Questions and answers on a nanobody against a nuclear transport factor 2 family protein

The target is a nuclear transport factor 2 family protein from a Euryarchaeota archaeon; the sequence shown may be one domain of it.

Target sequence: MASLKETHIRSLASARGMNVRSLSNDNKEAESMTKATTLVEDDLAKLGENLRRAELLGDVVVLGDVLASDFRGIGPRGFILTKEDWLAKHRTGDLKYEAFERREITVRTYGDAAIMTSRESAKAFYKGREVPGGDYRATHVFVRQEGGWRLAGIQLSPILPGI

Starting nanobody: QVQLQESGGGLVQAGGSLRLSCAASGSIFNIARMDWDRQAPGKQRELVATIQKYVPPIYADSVKGRFTISRDNAKNTVYLQMNSLKPEDTAVYYCNAAVVVSRGWSLDYWGQGTQVTVSS

The two are predicted to dock like this:
């Protein structure tokens, strides 16, 4: 075991600490790593829920706070959206969600970055017409910046039935 | 409701030029991609050119170097500049827009088409 300063690596899924001192010191560093990982997991869980609610409600103020200035979103047809593109789809009131759920959530941390994967489903209407829907495997990339964690990227892939 | 209107078609001699326009009505946000397709009599519709945000345009091999797709966001209009026209370019030209409407999906909108006829 190599004791890396694992307090910089945060994960809702896992972290590995290593300490070459005494067995007691190894236990204390493992506990510190677990606490740090849990705090990051709590922060990202809260951020994820804020994102879900903001998307569901069209809350561009919260979305604007959470999205990094250089955010890039990639939809299931490969279209690239900037932060302003992402916010703009809510501003007109044309897009309305009836439901937005996220489940099967896992998070891996890499210091000041984290990758969340999940399954998302939603029911939405654009200008009163139901948007074709389905389930998506979503990847969210979070970065820790001044002022906290921000969403730097998202990519969505359809989950096809029977495959 | 989103509407696309093509214009600029007509009759032209081989070697000539035309500029097609596709104007999108209303406040259309998040137009991610605009395409020009064409359909000649008795043939299937084929892609001619694609302009997509944040990536270079893509052209069918048969039109590369002769056609240029461009976009004017202030006018909500996409253009197809067609130079060195050939009789085989004779077709109805359609524009298509892909509008991102939600996190997971886009809706496609089509125009009615505009006729281009190239005589020898």
């Amino acid at each position: 075991m190599a004791s890396l300063k694992e307090t910089h690596i945060r994960s809702l899924a896992s972290a590995r600490g290593m300490n070459v001192r005494s067995l007691s010191n190894d236990n204390k560093e493992a506990e510190s790593m677990t606490k740090a990982t849990t705090l990051v997991e709590d922060d990202l869980a809260k951020l994820g829920e804020n994102l879900r609610r903001a998307e569901l409600l069209g809350d561009v103020v919260v979305l604007g706070d959470v999205l990094a200035s250089d955010f890039r979103g990639i939809g299931p047809r490969g279209f690239i959206l900037t932060k302003e593109d992402w916010l703009a789809k809510h501003r007109t009131g044309d897009l309305k969600y009836e439901a937005f759920e996220r489940r099967e959530i896992t998070v891996r941390t890499y210091g000041d970055a984290a990758i969340m994967t999940s399954r998302e489903s939603a029911k939405a209407f654009y200008k009163g017409r139901e948007v074709p829907g389905g389930d998506y495997r979503a990847t969210h990339v979070f970065v820790r910046q001044e002022g906290g964690w921000r969403l730097a990227g998202i990519q969505l892939s359809p989950i096809l039935p029977g495959i | 409701q989103v509407q696309l209107q093509e214009s600029g078609g007509g009759l032209v001699q081989a070697g000539g030029s035309l500029r097609l326009s596709c104007a999108a009505s209303g406040s259309i946000f998040n137009i991610a991609r605009m395409d020009w397709d064409r359909q000649a009599p008795g043939k299937q519709r084929e892609l001619v050119a694609t302009i997509q945000k944040y990536v270079p345009p893509i052209y069918a091999d048969s039109v590369k170097g002769r056609f240029t797709i461009s976009r004017d966001n202030a006018k909500n209009t996409v253009y197809l500049q067609m130079n060195s026209l050939k009789p085989e370019d004779t077709a109805v030209y359609y524009c298509n827009a892909a509008v991102v409407v939600s996190r997971g999906w886009s809706l496609d909108y089509w125009g009615q088409g505009t006729q281009v006829t190239v005589s020898s």

Every structure, contact and ranking described here is computed, not measured, so any effect on binding is a prediction and whether any of these designs really binds is unknown. Residues are numbered sequentially along each chain shown, not by an antibody scheme.

Q: Step 1 takes the starting nanobody as the working design and makes V100Y + S106R, both in CDR3. Val100 packs against the target's Phe79 and Leu81, while Ser106 hydrogen-bonds to the target's Arg77 and also touches Phe79. How does the pair fare?

A: It ranks far worse, and the working design stays as it was. The model finds no placement it trusts for the new side chains, so there are no new contacts to read. A likely problem is that S106R sets a second positive charge near the target's Arg77, though V100Y also adds bulk and the two effects cannot be separated.

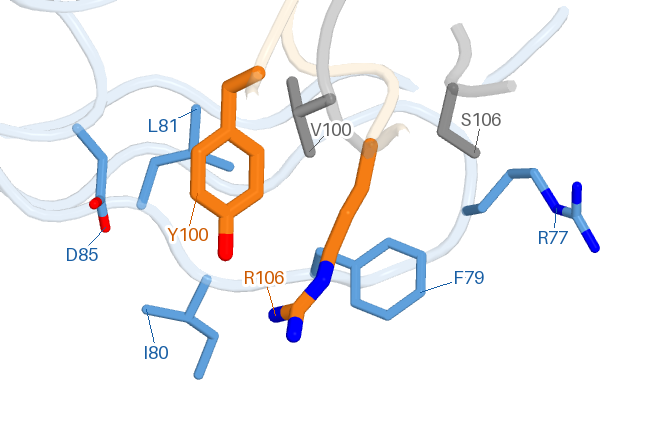
Close-up of V100Y + S106R, with the old side chains in gray, the new ones in orange and the target's Arg77, Phe79, Ile80, Leu81 and Asp85 in blue. Each close-up shows one of several predicted models, with close polar atoms joined by dashes; a bond that most other predictions lack is treated as absent in the text.

Q: Step 2 tries F29I + S106A. Phe29, in CDR1, has no lasting contact with the target; Ser106 has the hydrogen bond to Arg77 and the contact with Phe79 already described. What does removing the hydroxyl at 106 do in this company?

A: The result ranks about level with the working design, which is kept unchanged. Ile29 now touches the target's Ala88. Ala106 rests against Arg77 and Phe79, and its backbone hydrogen-bonds to Arg77. That remaining contact may be why losing the serine's polar group costs little here, although F29I could be hiding a small effect.

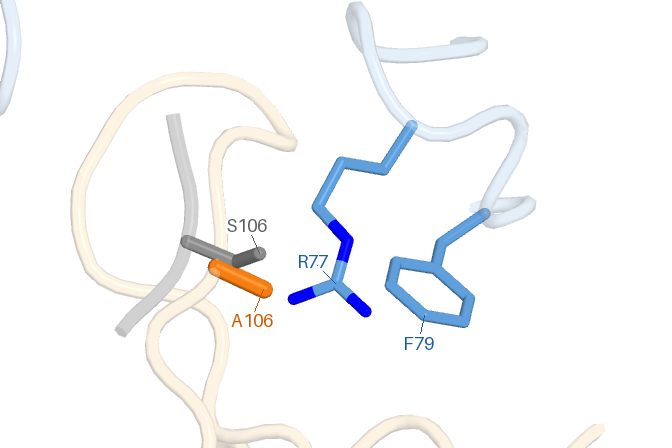
Close-up of S106A, with the target's Arg77 and Phe79 drawn.

Q: Step 3 makes A98G + R103W in CDR3. Ala98 packs on the target's Phe79. Arg103 lies against Glu55, Trp86, Phe100 and Leu156 of the target and forms a salt bridge with its Glu120. Can a large aromatic ring stand in for the arginine?

A: This pair ranks far worse and is not carried forward. The predicted arrangement is too uncertain to give reliable new contacts. Tryptophan has no positive charge to pair with Glu120, which probably matters, but A98G also trims a side chain that met Phe79, so the blame cannot be assigned.

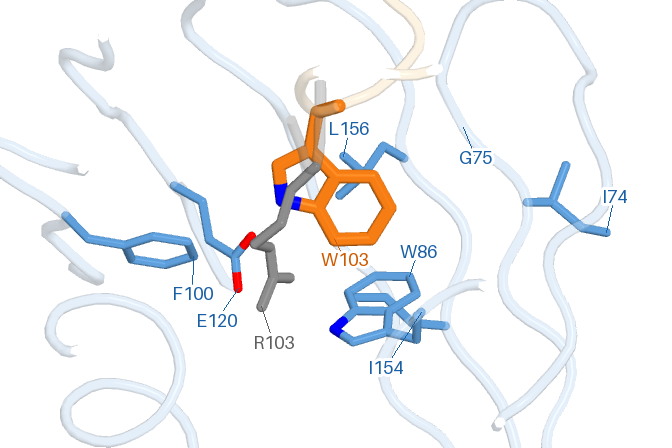
Close-up of R103W, with the target's Ile74, Gly75, Trp86, Phe100, Glu120, Ile154 and Leu156 drawn.

Q: Step 4 keeps a positive charge at 103 with R103K and adds S106N. Arg103 starts with the same salt bridge to Glu120 and the same packing as before, and Ser106 still bonds to Arg77 and touches Phe79. Is a lysine close enough to an arginine?

A: The pair ranks far worse, so the working design does not change. Again the model offers no dependable position for either new residue. Lysine keeps the charge, which suggests that charge alone may not be enough at 103, but S106N changes at the same time and leaves the point open.

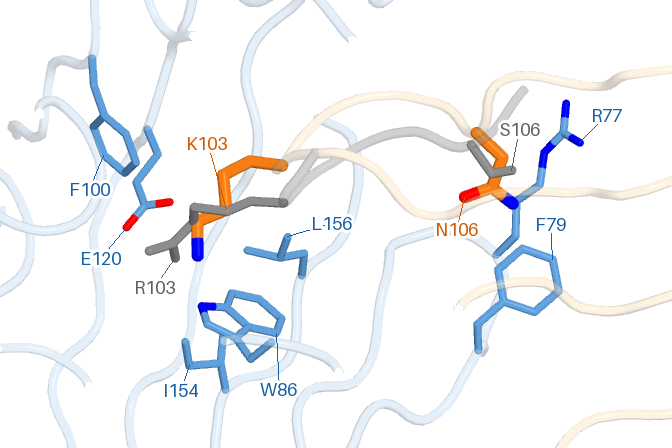
Close-up of R103K + S106N, with the target's Arg77, Phe79, Trp86, Phe100, Glu120, Ile154 and Leu156 drawn.

Q: Step 5 pairs V55F in CDR2 with W105N in CDR3. Val55 makes only a marginal contact with the target's Ile80. Trp105 packs on Val131, Pro132, Gly133 and Tyr136, and its side chain hydrogen-bonds to the backbone of Pro132 and to Tyr136. What follows from enlarging one residue and shrinking the other?

A: The pair ranks better, and both swaps enter the working design. Phe55 now packs properly on Ile80, while Tyr54 of the binder loses its own contact there. Asn105 touches Pro76 and Val131 and keeps a hydrogen bond to Tyr136, with fewer contacts than the tryptophan had. The larger nonpolar ring at 55 may help against Ile80, but nothing isolates it from W105N.

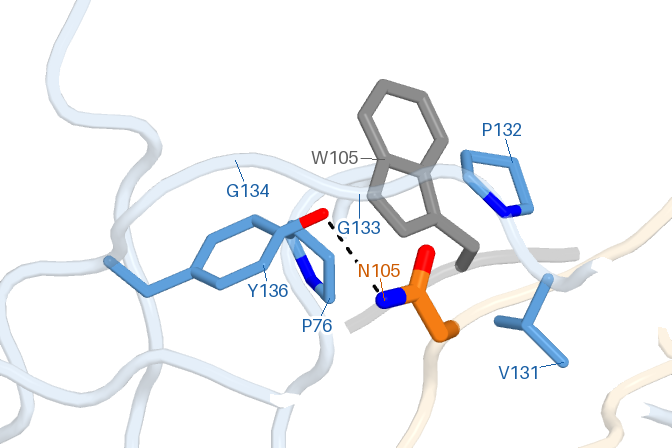
Close-up of W105N, with the target's Pro76, Val131, Pro132, Gly133, Gly134 and Tyr136 drawn.

Q: Step 6 makes K53E in CDR2 and S102Q in CDR3. Lys53 forms a salt bridge with the target's Asp85. Ser102 packs on Leu95 and hydrogen-bonds to Tyr97. What happens when the charge at 53 is reversed and the side chain at 102 grows?

A: The variant ranks far worse and is set aside. No trustworthy placement emerges for it. Glutamate would bring a negative charge towards the negative Asp85, a probable source of trouble, while the share owed to the longer glutamine is unknown.

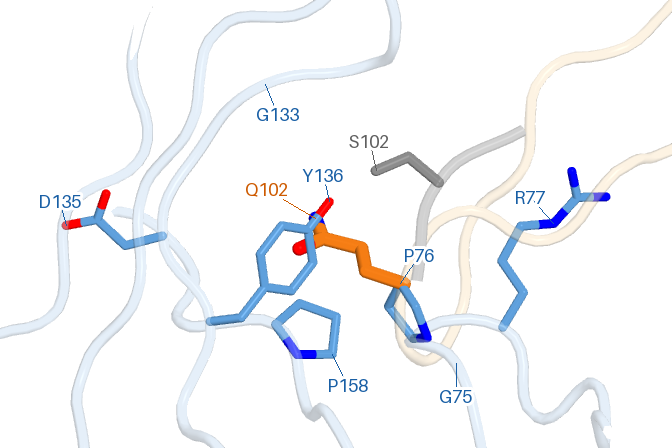
Close-up of S102Q, the variant laid onto the earlier design's pose, with the target's Gly75, Pro76, Arg77, Gly133, Asp135, Tyr136 and Pro158 drawn.

Q: Step 7 returns to position 105 with N105L and adds A32G in CDR1. Asn105 touches Pro76 and Val131 and hydrogen-bonds to Tyr136; Ala32 packs on Phe79. Does a nonpolar side chain suit 105?

A: The new pair ranks better, and both swaps join the working design. Leu105 packs on Pro76, Val131 and Tyr136, giving up the hydrogen bond, while Gly32 keeps only a trace of contact with Phe79. Elsewhere, Tyr54 regains Ile80, the backbone of Ser27 hydrogen-bonds to the target's Lys127, and the binder's Arg103 no longer sits close to the like-charged Arg102 of the target. A nonpolar leucine plausibly suits these neighbours, though A32G may contribute too.

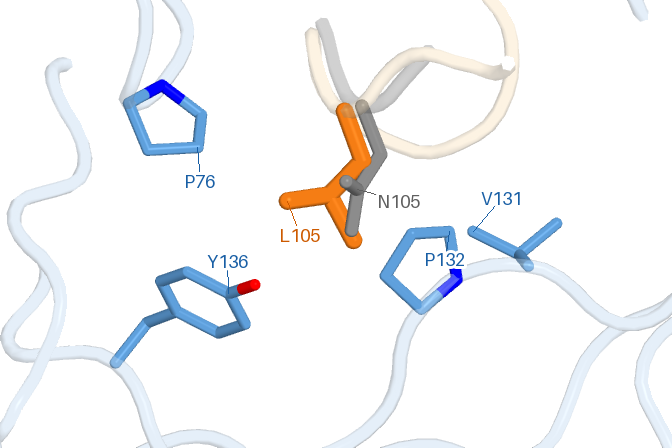
Close-up of N105L, with the target's Pro76, Val131, Pro132 and Tyr136 drawn.

Q: Step 8 tests Y54N + D108T. Tyr54, in CDR2, packs on Ile80 and Thr82 and hydrogen-bonds to Asp85. Asp108, in CDR3, forms a salt bridge with Arg77, and its backbone hydrogen-bonds to Arg129. Can smaller, uncharged side chains serve at both places?

A: The pair ranks far worse; the working design is retained. Asn54 has little more than a brush with Ile80. Thr108 keeps the backbone bond to Arg129 but has no charge for Arg77. Contacts also vanish at Ser27, Phe55 and, with Val131, at Ser102. The lost ring and the lost charge are both reasonable suspects, and the step does not choose between them.

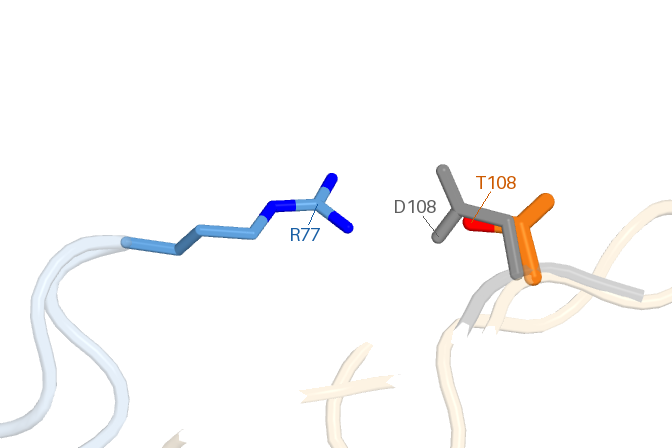
Close-up of D108T, with the target's Arg77 drawn.

Q: Step 9 places a different ring at 54 with Y54H and a large one at 106 with S106F. Tyr54 has its contacts with Ile80, Thr82 and Asp85; Ser106 has its bond to Arg77 and its contact with Phe79. How does this combination rank?

A: Far worse, so neither swap is kept. The prediction leaves both new side chains without a reliable position. Phenylalanine is much larger than serine and may crowd position 106, but Y54H could equally be responsible.

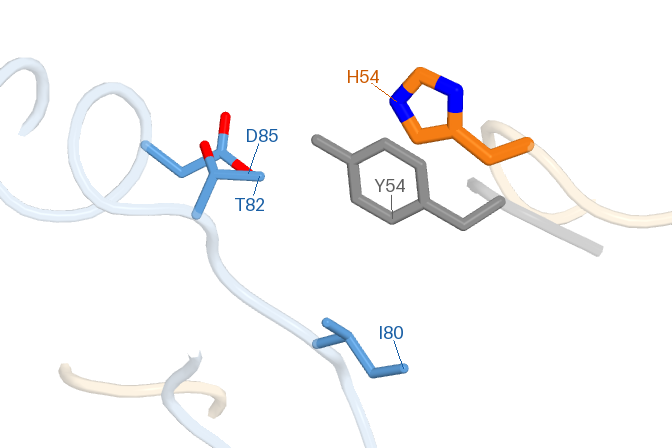
Close-up of Y54H, the variant laid onto the earlier design's pose, with the target's Ile80, Thr82 and Asp85 drawn.

Q: Step 10 makes F29Y in CDR1 and D108M in CDR3. Phe29 now touches the target's Thr92, and Asp108 holds its salt bridge with Arg77 and its backbone bond to Arg129. What if the charge at 108 gives way to a long nonpolar side chain?

A: The variant ranks far worse and is dropped. The binder is predicted to sit differently on the target: Met108 meets Glu49, Asn50 and Arg53 and shares a backbone-to-backbone hydrogen bond with Lys46, while Tyr29 has no stable contact. Methionine cannot replace the charge pairing with Arg77, which may help explain the shift, though F29Y is also present.

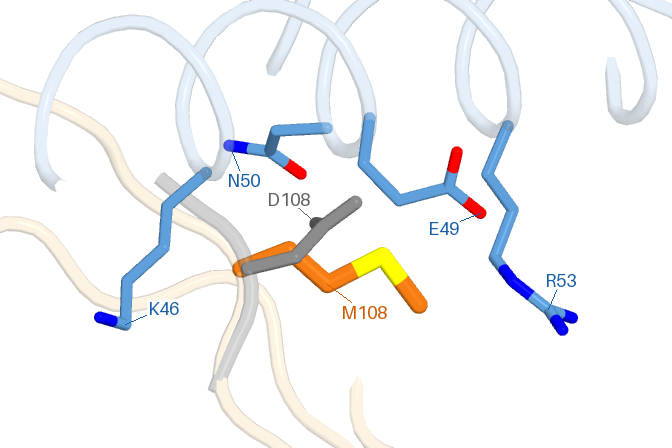
Close-up of D108M, the old binder laid onto the new pose, with the target's Lys46, Glu49, Asn50 and Arg53 drawn.

Q: Step 11 makes V100T + S102R in CDR3. Val100 packs on Phe79 and Leu81; Ser102 packs on Leu95 and Val131 and hydrogen-bonds to Tyr97. Is there room for polarity at 100 and a long charged side chain at 102?

A: The pair ranks far worse, leaving the working design in place. The model does not commit to a position for the new residues. Threonine is more polar than valine beside two nonpolar neighbours, and arginine is far bulkier than serine; either could hurt, and they are not tested apart.

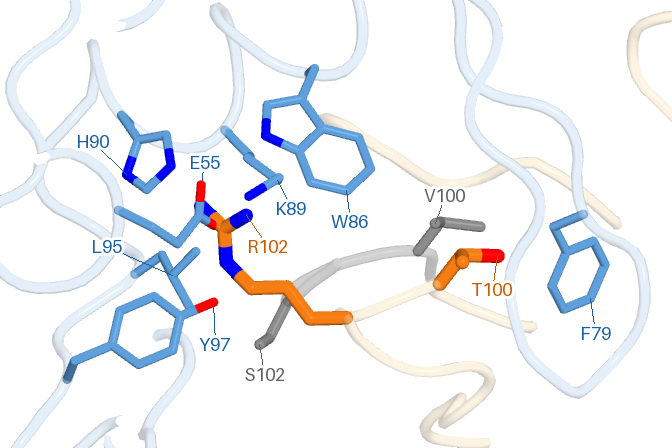
Close-up of V100T + S102R, the variant laid onto the earlier design's pose, with the target's Glu55, Phe79, Trp86, Lys89, His90, Leu95 and Tyr97 drawn.

Q: Step 12 brings R103W back, now with Y54A. Arg103 packs on Trp86, Phe100 and Leu156 and pairs with Glu120; Tyr54 still meets Ile80, Thr82 and Asp85. Does the tryptophan find partners in this setting?

A: It does, yet the variant ranks far worse and is not adopted. Trp103 packs on Trp86, Tyr97, Ala122, Tyr136 and Leu156, but the salt bridge with Glu120 is gone. Ala54 has no lasting contact. Val2 and Leu107 gain contacts with Lys127 and Val131, while Ser102 loses Val131. More aromatic packing evidently does not offset the combined losses, among which the missing charge pair is a likely one.

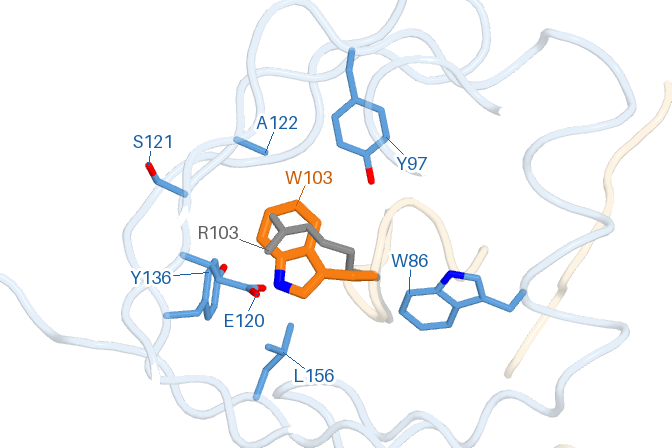
Close-up of R103W, with the target's Trp86, Tyr97, Glu120, Ser121, Ala122, Tyr136 and Leu156 drawn.

Q: Step 13 makes Y54S + L107F. Tyr54 has its usual three partners, and Leu107, in CDR3, packs on Tyr126 and Arg129. Can a bigger ring at 107 make up for a small residue at 54?

A: The pair ranks worse, and the working design carries on without it. Phe107 reaches Tyr126, Arg129, Glu130, Val131 and Pro132, but Ser54 holds on to nothing. Val99 also loses Tyr126, and the backbone of Asp108 loses its bond to Arg129. Serine is too small to replace tyrosine's ring, which may outweigh the gains at 107.

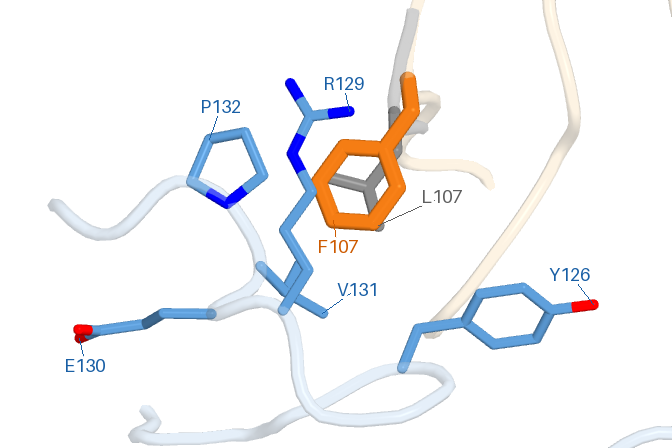
Close-up of L107F, with the target's Tyr126, Arg129, Glu130, Val131 and Pro132 drawn.

Q: Step 14 combines Y54H with L107S. Tyr54 packs on Ile80 and Thr82 and bonds to Asp85; Leu107 packs on Tyr126 and Arg129. How much of this survives?

A: The variant ranks far worse and goes no further. His54 keeps Thr82 and the hydrogen bond to Asp85 but loses Ile80. Ser107 only grazes Pro132, and the backbone bond from Asp108 to Arg129 disappears. Serine offers little nonpolar surface in place of leucine, a plausible part of the cost alongside the change at 54.

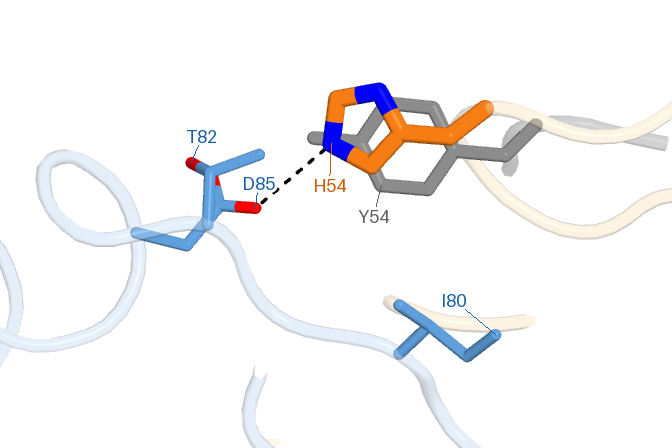
Close-up of Y54H, with the target's Ile80, Thr82 and Asp85 drawn.

Q: Step 15 makes R33S in CDR1 and S106A in CDR3. Arg33 packs on Phe79 but lies near the like-charged Arg77 of the target. Ser106 hydrogen-bonds to Arg77 and touches Phe79. What comes of removing a charge and a hydroxyl together?

A: The pair ranks better, and both swaps are carried forward. Ser33 still packs on Phe79, now without a positive charge facing Arg77. Ala106 packs on Arg77 and Phe79 without the serine's hydrogen bond. Val2 gains Lys127, and Leu105 gains Pro132. Relief of the charge repulsion at 33 is a sensible explanation, but S106A has not been separated from it.

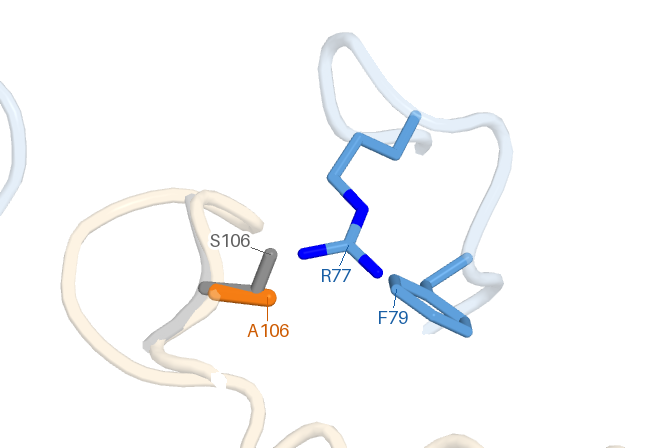
Close-up of S106A, with the target's Arg77 and Phe79 drawn.

Q: Which design is the overall best?

A: The one left by step 15, carrying A32G + R33S + V55F + W105L + S106A relative to the start. It ranks far better than the starting nanobody, and its predicted interface is well defined.

Final design: QVQLQESGGGLVQAGGSLRLSCAASGSIFNIGSMDWDRQAPGKQRELVATIQKYFPPIYADSVKGRFTISRDNAKNTVYLQMNSLKPEDTAVYYCNAAVVVSRGLALDYWGQGTQVTVSS

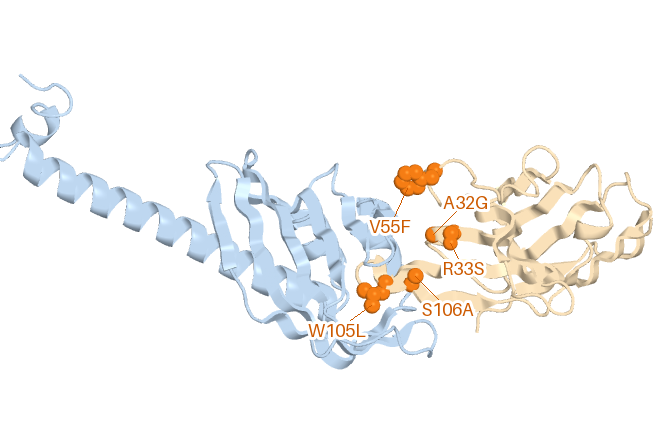
The whole final complex, with the target in pale blue, the binder in pale orange and the side chains that differ from the start as orange spheres.

Q: What does this target want from a binder?

A: The predictions favor charges that match their partners: Lys53 facing Asp85, Arg103 facing Glu120 and Asp108 facing Arg77. Every tested replacement at these positions ranks far worse, always with a second swap alongside. At 103, neither lysine nor tryptophan is an adequate substitute in the pairs tried. Near Arg77, extra positive charge looks unwise, and serine at 33 is favored over arginine as part of a pair.

They also favor Tyr54, which combines a ring against Ile80 and Thr82 with a hydrogen bond to Asp85; asparagine, histidine, alanine and serine all appear only in losing pairs. Val100 suits the nonpolar patch of Phe79 and Leu81, and small Ser102 suits Leu95, Val131 and Tyr97. Phenylalanine at 55 and leucine at 105 fit their nonpolar neighbours, and leucine at 107 is safer than serine, with phenylalanine unresolved. At 106, small alanine is tolerated, whereas arginine, asparagine and phenylalanine occur only in pairs that rank far worse. The things to avoid are reversed or missing charges at the salt bridges, bulk at 102 and 106, and the loss of the ring at 54, remembering that no swap here was ever tested alone.